Interviewer: The target is the translation elongation factor EF-Tu-like GTPase from Paenibacillus, possibly one domain of it, and the binder is a nanobody. Residues are counted straight along each chain.

Target sequence: MFTIEVEDVFEAQGKGGVIAGRILNNSSILKVGDNLISSEDDGVSIPVKQIQLMNYEVGIQNIKHIGILTNVSVTSLREHVGKRLHKK

Starting nanobody: QVQLVESGGGLVQPGGSLRLSCAASGFTSAIKSMGWYRQAPGKQRELVARFPRYGPTDYADSVKGRFTISGDNAKNTVYLQMNSLKPEDTAVYYCNAAVYRWGGALTIEDYWGQGTQVTVSS

Structures and outcomes alike are computed, not measured: every verdict here on binding is a prediction that rests on a modelled score for the interface. Trial 1 makes three edits in CDR3, p.Tyr100Phe/p.Ala105Lys/p.Leu106Tyr. How does it fare?

Designer: It comes out far behind in the prediction, so the starting nanobody remains the working design. There, the binder's Tyr100 hydrogen-bonds to the target's Asp8 and lies against Asp8, Phe10 and Ala20. Ala105 makes a backbone hydrogen bond to Gln52, while Leu106 makes another and also covers Phe10 and Met54. With the edits, the model finds no placement it can trust, so the new contacts can't be read. Phenylalanine keeps the ring of Tyr100 but lacks its hydroxyl, which probably costs the polar contact with Asp8. The trial can't say how much of the drop belongs to each edit.

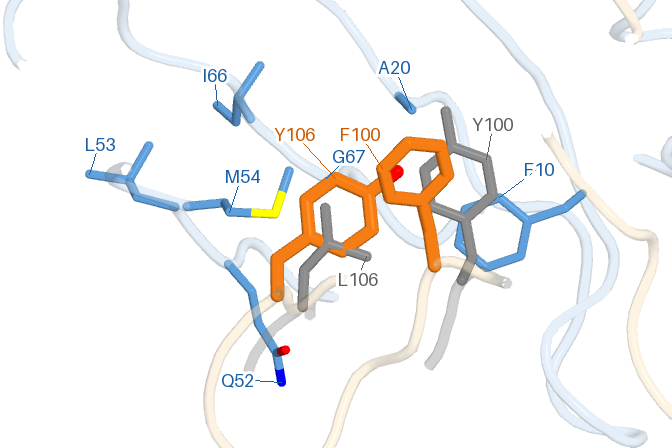
Trial 1, p.Tyr100Phe and p.Leu106Tyr laid onto the earlier pose, with the old side chains in gray, the new ones in orange and target residues including Phe10, Gln52 and Met54 in blue. Here and below, any dashes link polar atoms that lie close in one sampled model; some don't hold up in repeat predictions, and the text doesn't count them.

Interviewer: Trial 2 takes one edit in CDR2 and two in CDR3: p.Pro56Gly/p.Trp102Phe/p.Ala105Gly. What happens?

Designer: This variant is plainly inferior by the score, and the working design doesn't change. Pro56 has no steady contact with the target to lose. Trp102 has many: its side chain lies against Phe10, Ala12, Val18, Gln50, Gln52, Gly67 and Leu69, a largely apolar patch on the target's strands. Again the model gives no dependable placement for the variant. Phenylalanine is aromatic but smaller than tryptophan, so it may cover less of that patch. Since three edits arrive together, this remains a suspicion about Trp102, not a finding.

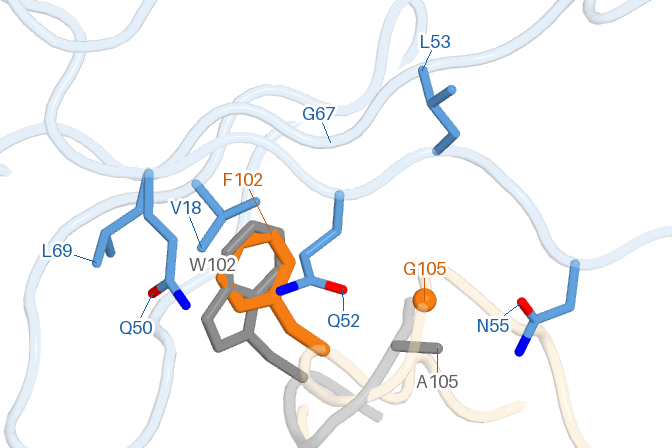
Trial 2, p.Trp102Phe and p.Ala105Gly near the target's Val18, Gln50, Gln52, Gly67 and Leu69.

Interviewer: Trial 3 pairs p.Ala30Pro in CDR1 with p.Ala105Met in CDR3. Does the pair change anything?

Designer: Hardly: the modelled interaction is about as strong as before, and the pair isn't carried forward. Pro30 rests against the target's Phe10, just as Ala30 does. At 105, the backbone hydrogen bond to Gln52 disappears, and the longer methionine side chain reaches Asn55 instead. One contact replaces another, which may be why the prediction stays level, though a small gain from one edit could also be hiding a small loss from the other.

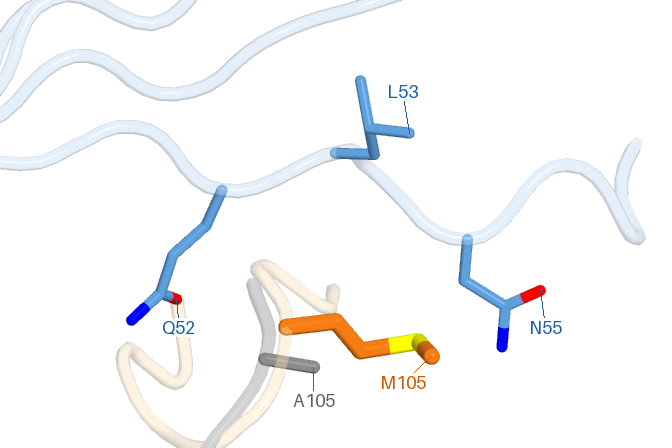
Trial 3, p.Ala105Met beside the target's Gln52, Leu53 and Asn55.

Interviewer: Trial 4 returns to the tyrosine in CDR3 and adds its near neighbor: p.Tyr100His/p.Gly103Asn. What is the outcome?

Designer: The modelled interaction gets much weaker, and the working design stands. Tyr100 starts with its hydrogen bond to Asp8 and its packing against Phe10 and Ala20; Gly103 starts with a backbone hydrogen bond to Gln52. No reliable pose emerges for the variant. Histidine is polar and aromatic, yet its ring is smaller than tyrosine's, so it probably fills the space beside Phe10 and Ala20 less well. Asparagine also puts a side chain where glycine has none, and the two effects can't be separated.

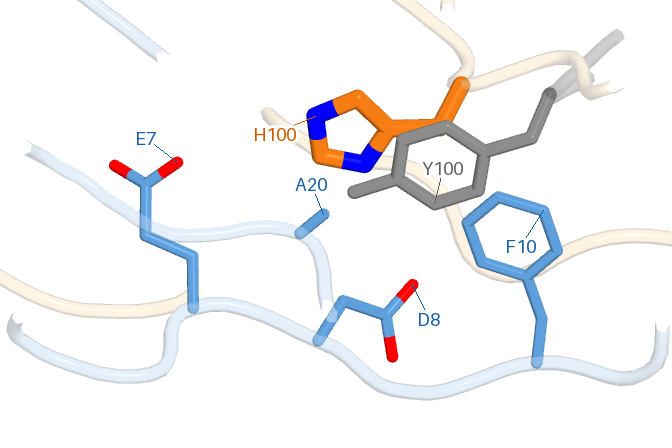
Trial 4, p.Tyr100His facing the target's Glu7, Asp8, Phe10 and Ala20.

Interviewer: Trial 5 spreads over three loops, with p.Lys32Ser in CDR1, p.Arg53Lys in CDR2 and p.Gly103Lys in CDR3. Where does it land?

Designer: Level with the working design in the prediction, which is therefore kept. The whole binder shifts in the model, so contacts change well beyond the edited sites. Ser32 touches Asp8 only lightly, as Lys32 does, and Lys53 loses the slight contact Arg53 has there. Lys103 no longer makes the backbone hydrogen bond to Gln52, and Ala30, Ala105 and Leu106 lose contacts too. In return, the binder's Leu47 meets Ile63, and its Arg50 forms a salt bridge with Glu7, although it also sits near the like-charged Arg22 of the target. These gains may offset the losses, but the shift prevents any verdict on a single edit.

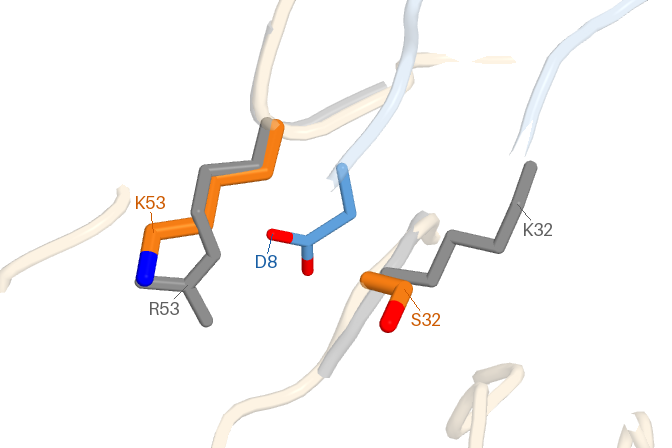
Trial 5, p.Arg53Lys and p.Lys32Ser near the target's Asp8, with the old binder laid onto the new pose.

Interviewer: Trial 6 also touches all three loops: p.Lys32Tyr/p.Tyr54Gln/p.Tyr100Arg. How does that go?

Designer: It is inferior by a wide margin in the prediction, and nothing carries over. Tyr54, in CDR2, lies against the target's Asp8 and Val81 and hydrogen-bonds to Arg78. Tyr100 holds Asp8 from CDR3. The variant has no trustworthy pose. Arginine's positive charge could in principle suit Asp8, but it brings no aromatic ring to set against Phe10. Glutamine likewise gives up the ring at 54. Either loss, or the new tyrosine at 32, could contribute.

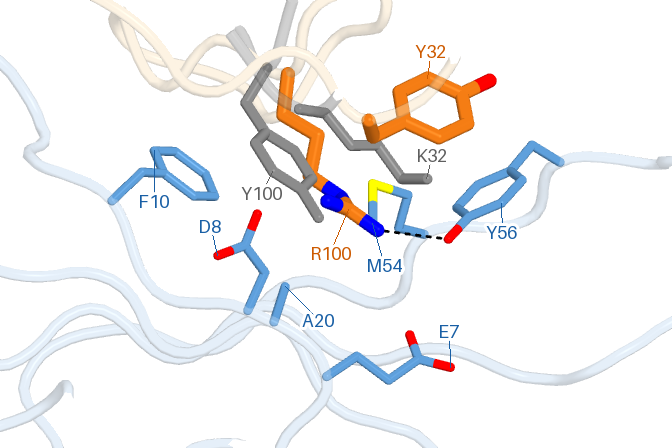
Trial 6, p.Tyr100Arg and p.Lys32Tyr around the target's Asp8, Phe10, Ala20 and Met54.

Interviewer: Trial 7 is a single edit in CDR3, p.Tyr100Thr. What does it show on its own?

Designer: A large drop: the variant comes out far behind in the prediction, and the working design holds. Here position 100 alone is responsible. Threonine keeps a hydroxyl but has no ring and is much smaller, so it likely can't cover Phe10 and Ala20 as tyrosine does. The model offers no confident placement to check that against. Beside the phenylalanine trial, this suggests that neither a hydroxyl nor a ring is enough alone.

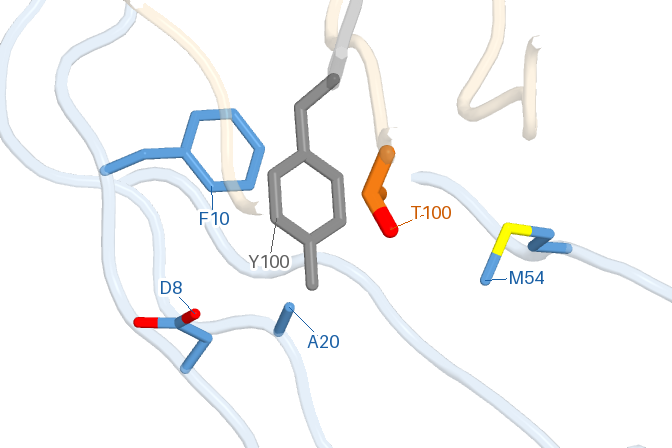
Trial 7, p.Tyr100Thr with the target's Asp8, Phe10, Ala20 and Met54.

Interviewer: Trial 8 is another single edit, p.Ser29Asp in CDR1. What does the added negative charge do?

Designer: The variant is far superior by the score and becomes the working design, so Asp29 is carried forward. The contacts explain little of this. Ser29 has no steady contact with the target, and Asp29 only grazes Phe10. Elsewhere, Trp102 gains a hydrogen bond to Gln50 and gives up its packing against Phe10. That new bond may help, but it seems a small change for so large a predicted gain.

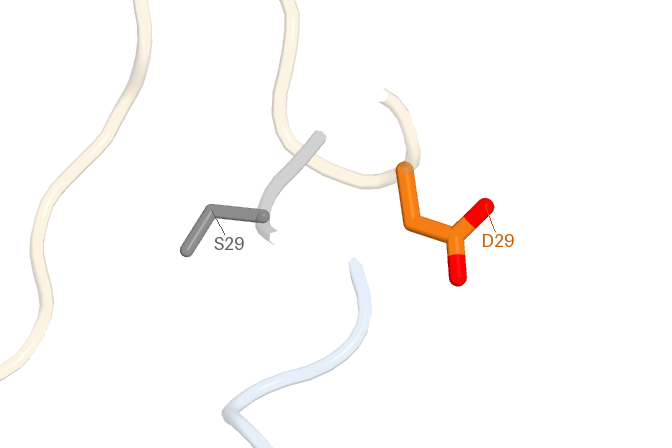
Trial 8, p.Ser29Asp with the old binder laid onto the new pose, where no target residue is close enough to be drawn.

Interviewer: Trial 9 builds on Asp29 with one edit in CDR3, p.Trp102Tyr. Is tyrosine an adequate stand-in for tryptophan?

Designer: Not in the prediction, where the interaction gets much weaker; Trp102 stays. Tyr102 keeps the hydrogen bond to Gln50 and still meets Ala12, Val18 and Gln52, with Lys15 added. It loses the packing against Gly67, Ile68 and Leu69, however, and the binder shifts, costing Ala30 its contact with Phe10 and Ala105 its backbone bond to Gln52. The smaller ring probably leaves part of the apolar patch uncovered, even with the polar contact intact.

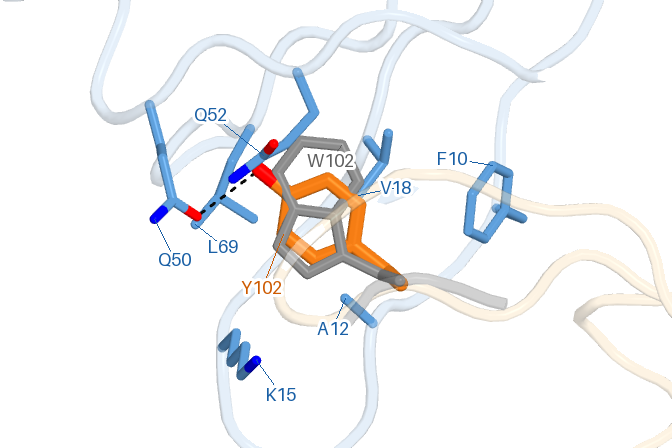
Trial 9, p.Trp102Tyr over the target's Ala12, Lys15, Val18, Gln50, Gln52 and Leu69.

Interviewer: Trial 10 changes the next residue along, p.Gly103Pro. What follows?

Designer: The variant comes out far behind in the prediction, and the working design is unchanged. Gly103's backbone hydrogen bond to Gln52 is gone, and Pro103 makes only slight contact with Lys15 and Gln52. Gly104 picks up a backbone bond to Gln52, and Trp102 regains Phe10 while losing Ile68. Proline is bulkier than glycine and may fit poorly here, but with a replacement bond next door, the contacts don't fully account for so large a drop.

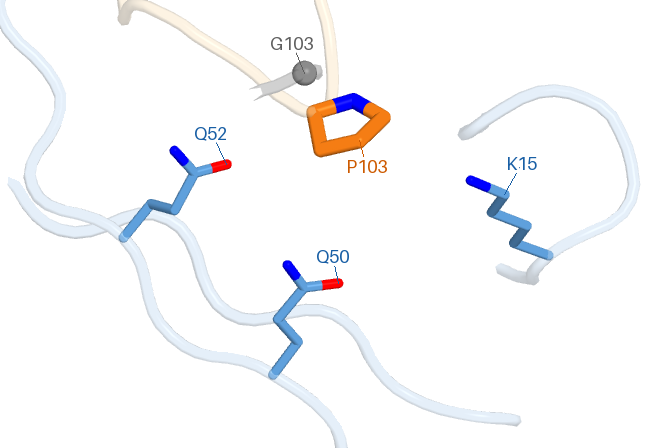
Trial 10, p.Gly103Pro beside the target's Lys15, Gln50 and Gln52.

Interviewer: Trial 11 joins p.Ala30Gly in CDR1 to p.Gly104Ala/p.Ala105Phe in CDR3. What is the result?

Designer: It is superior by the score, a plain gain, and all three edits enter the working design. Gly30 keeps only a light contact with Phe10, and Ala104 touches Gln52 as lightly as Gly104 does. Phe105 gives up the backbone hydrogen bond to Gln52 but brushes Gln52, Leu53 and Asn55. The larger side chain at 105 may help by reaching more of the target, though no variant here isolates it from the other two edits.

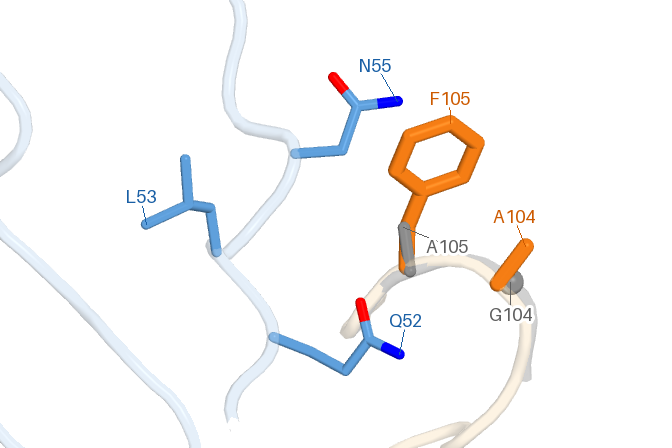
Trial 11, p.Ala105Phe and p.Gly104Ala near the target's Gln52, Leu53 and Asn55.

Interviewer: Trial 12 puts a polar side chain at 30 and a small one at 54: p.Gly30Gln/p.Tyr54Ser. How does the pair do?

Designer: The modelled interaction gets weaker, plainly so, and the pair is dropped. Gln30 does gain contacts: it lies against Phe10, and its side chain hydrogen-bonds to the backbone of Gln13. Tyr54, though, is giving up packing against Asp8, Val9, Arg78 and Val81 and a hydrogen bond to Arg78. Ser54 offers just a hydrogen bond to Asp8, and Lys32 loses its salt bridge with that same residue. Serine is probably too small to replace the tyrosine's coverage, although the glutamine could also carry a cost.

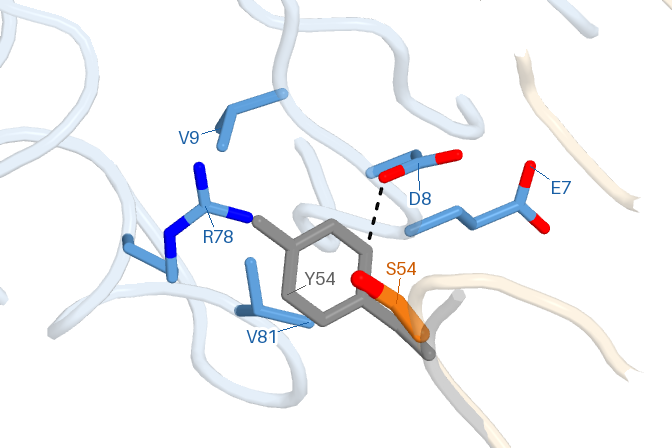
Trial 12, p.Tyr54Ser near the target's Asp8, Val9, Arg78 and Val81.

Interviewer: Trial 13 makes p.Pro56Ser in CDR2 and p.Phe105Trp in CDR3. Where does this leave the design?

Designer: It comes out ahead in the prediction by a plain margin, and both edits are carried forward. Position 56 has no steady target contact before or after. At 105, the light touches of phenylalanine give way to firmer packing of Trp105 against Asn55 and Val58. The larger aromatic side chain is a reasonable candidate for the gain, but the serine comes with it and can't be ruled out.

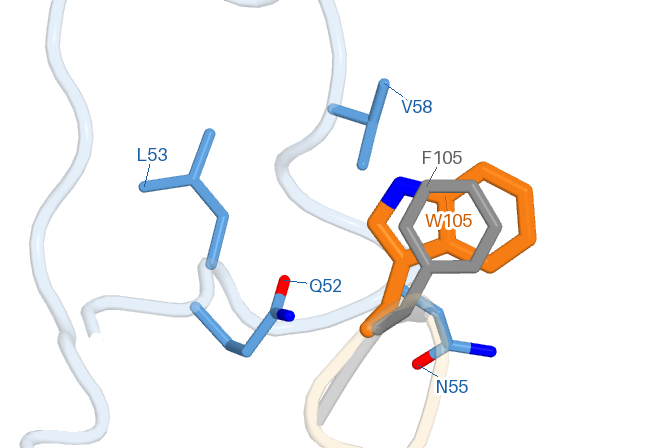
Trial 13, p.Phe105Trp beside the target's Gln52, Leu53, Asn55 and Val58.

Interviewer: Trial 14 is a single edit in CDR1, p.Gly30Leu. Does a greasy side chain suit the spot near Phe10?

Designer: The prediction says no: the variant is far inferior by the score, and Gly30 stays. Leu30 does pack against Phe10, and Trp105 gains Leu53. Meanwhile, Tyr54 loses Val9, and Trp102 loses both its hydrogen bond to Gln50 and its contact with Ile51. Leucine's bulk may disturb these better-placed residues, so extra apolar contact at 30 doesn't pay for itself.

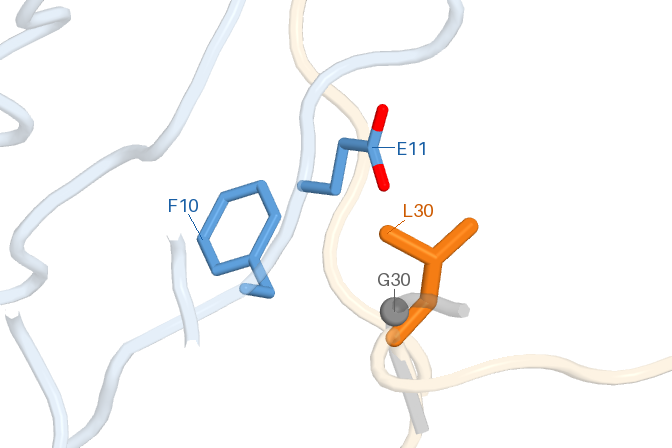
Trial 14, p.Gly30Leu next to the target's Phe10 and Glu11.

Interviewer: Trial 15 stays within CDR3 with p.Trp102Met/p.Ala104Tyr/p.Ile108Val. What does the model make of it?

Designer: A much weaker interaction, so the working design keeps its tryptophan. Met102 meets only Val18 and Gln52, losing the rest of Trp102's broad contact and the hydrogen bond to Gln50. Tyr104 adds nothing beyond a slight touch on Gln52, and the shorter Val108 loosens the contact Ile108 makes with Met54. Lys32 also loses its salt bridge with Asp8. Methionine has neither the ring nor the polar group of tryptophan, which probably matters, but the drop belongs to the three edits jointly.

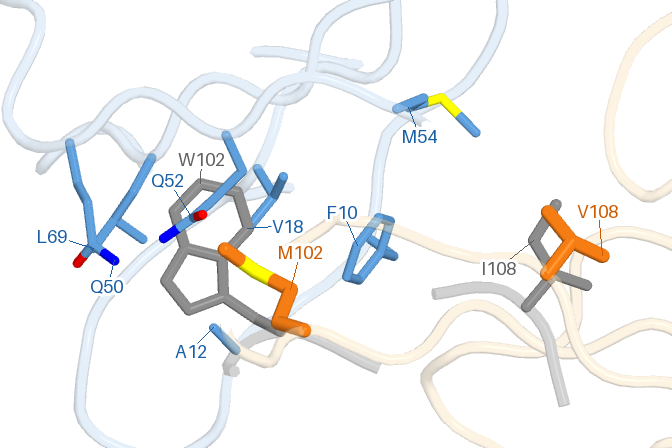
Trial 15, p.Trp102Met and p.Ile108Val near the target's Ala12, Val18, Gln50, Gln52, Met54 and Leu69.

Interviewer: Trial 16 combines p.Asp29Ser, which restores the original residue, with p.Trp102Tyr/p.Gly103Asp. What comes of it?

Designer: It falls far behind in the prediction, and none of it is kept. In the working design, Asp29 lightly contacts Phe10, Glu11 and Gln13, Trp102 spans the apolar patch, and Gly103 makes its backbone bond to Gln52. The variant has no pose worth reading. The smaller ring of tyrosine is again a likely cost, as in the single-edit trial, but the shares of the other two edits stay unknown.

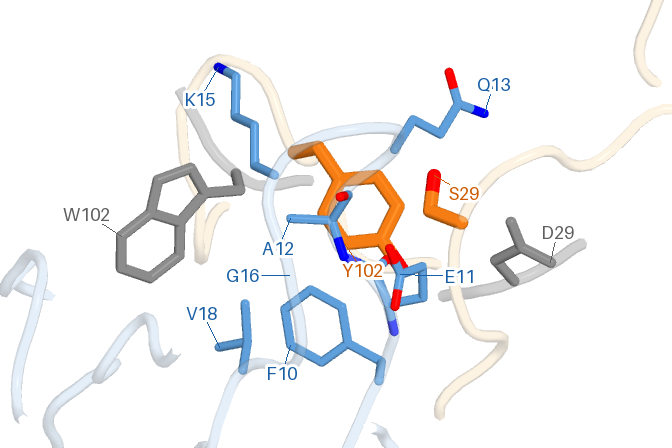
Trial 16, p.Trp102Tyr and p.Asp29Ser laid onto the earlier pose, near the target's Phe10, Glu11, Ala12, Gln13 and Val18.

Interviewer: Trial 17 alters charge in two loops, with p.Lys32Leu in CDR1 and p.Tyr54Glu in CDR2. How does it compare?

Designer: It is inferior by a large margin in the prediction, and the working design stands. Lys32 has a salt bridge with Asp8, which uncharged leucine can't make. Glu54 brings a negative charge close to Asp8, where repulsion is likely, and lacks the tyrosine's ring. No dependable pose comes out, and the two edits can't be told apart.

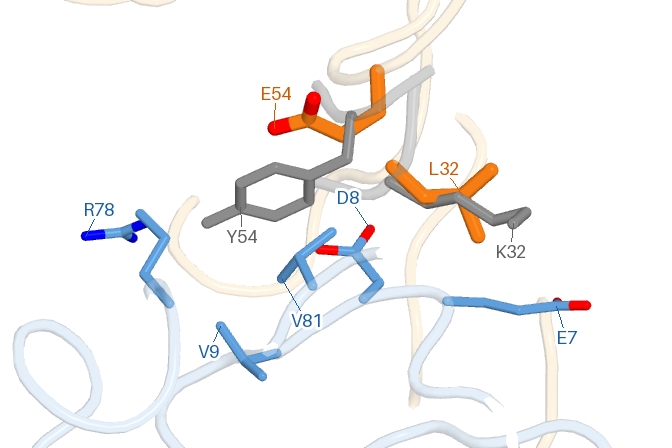
Trial 17, p.Tyr54Glu and p.Lys32Leu around the target's Glu7, Asp8, Val9, Arg78 and Val81.

Interviewer: Which design is the overall best, then?

Designer: The one from trial 13, predicted to be far better than the start. It carries p.Ser29Asp/p.Ala30Gly/p.Pro56Ser/p.Gly104Ala/p.Ala105Trp.

Best design: QVQLVESGGGLVQPGGSLRLSCAASGFTDGIKSMGWYRQAPGKQRELVARFPRYGSTDYADSVKGRFTISGDNAKNTVYLQMNSLKPEDTAVYYCNAAVYRWGAWLTIEDYWGQGTQVTVSS

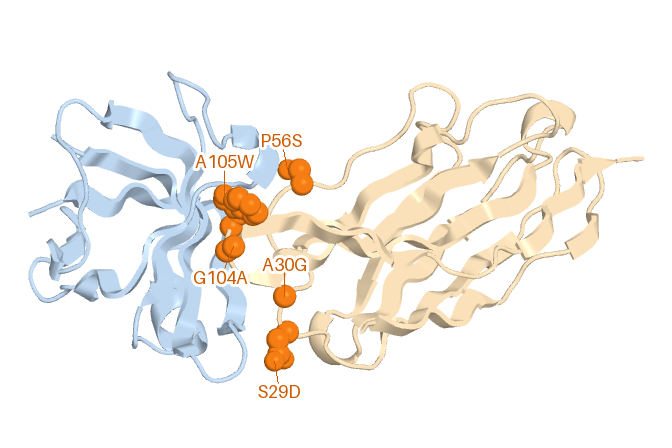
The whole final complex, with the target in pale blue, the binder in pale orange and the side chains that differ from the start as orange spheres.

Interviewer: What does this target want from a binder?

Designer: The predictions favor a CDR3 built around two aromatic residues. At 100, they favor tyrosine, with both ring and hydroxyl, against Asp8, Phe10 and Ala20; phenylalanine, histidine, arginine and threonine all fall far behind, threonine as a single edit. At 102, they favor tryptophan, broad enough for the patch from Ala12 and Val18 to Leu69 and able to bond to Gln50. Tyrosine alone fails there, and the trials with phenylalanine or methionine also lose.

Position 105 seems to welcome a large aromatic side chain near Asn55 and Val58, though phenylalanine and tryptophan both arrive with other edits. Glycine is the safer choice at 103: proline is costly alone, and the only replacement that holds level, lysine, comes with a shifted pose.

In CDR2, Tyr54 looks worth keeping for Asp8, Val9, Arg78 and Val81, since every trial that replaces it loses, always in company. In CDR1, aspartate at 29 is strongly favored, for reasons the contacts don't show. A small residue suits 30, where leucine is clearly harmful. A positive charge at 32 can pair with Asp8, but its worth is unsettled, because serine there appears in a trial that comes out level.

What to avoid, then, is shrinking the aromatic residues at 100 and 102, adding bulk at 30, and probably placing negative charge beside Asp8.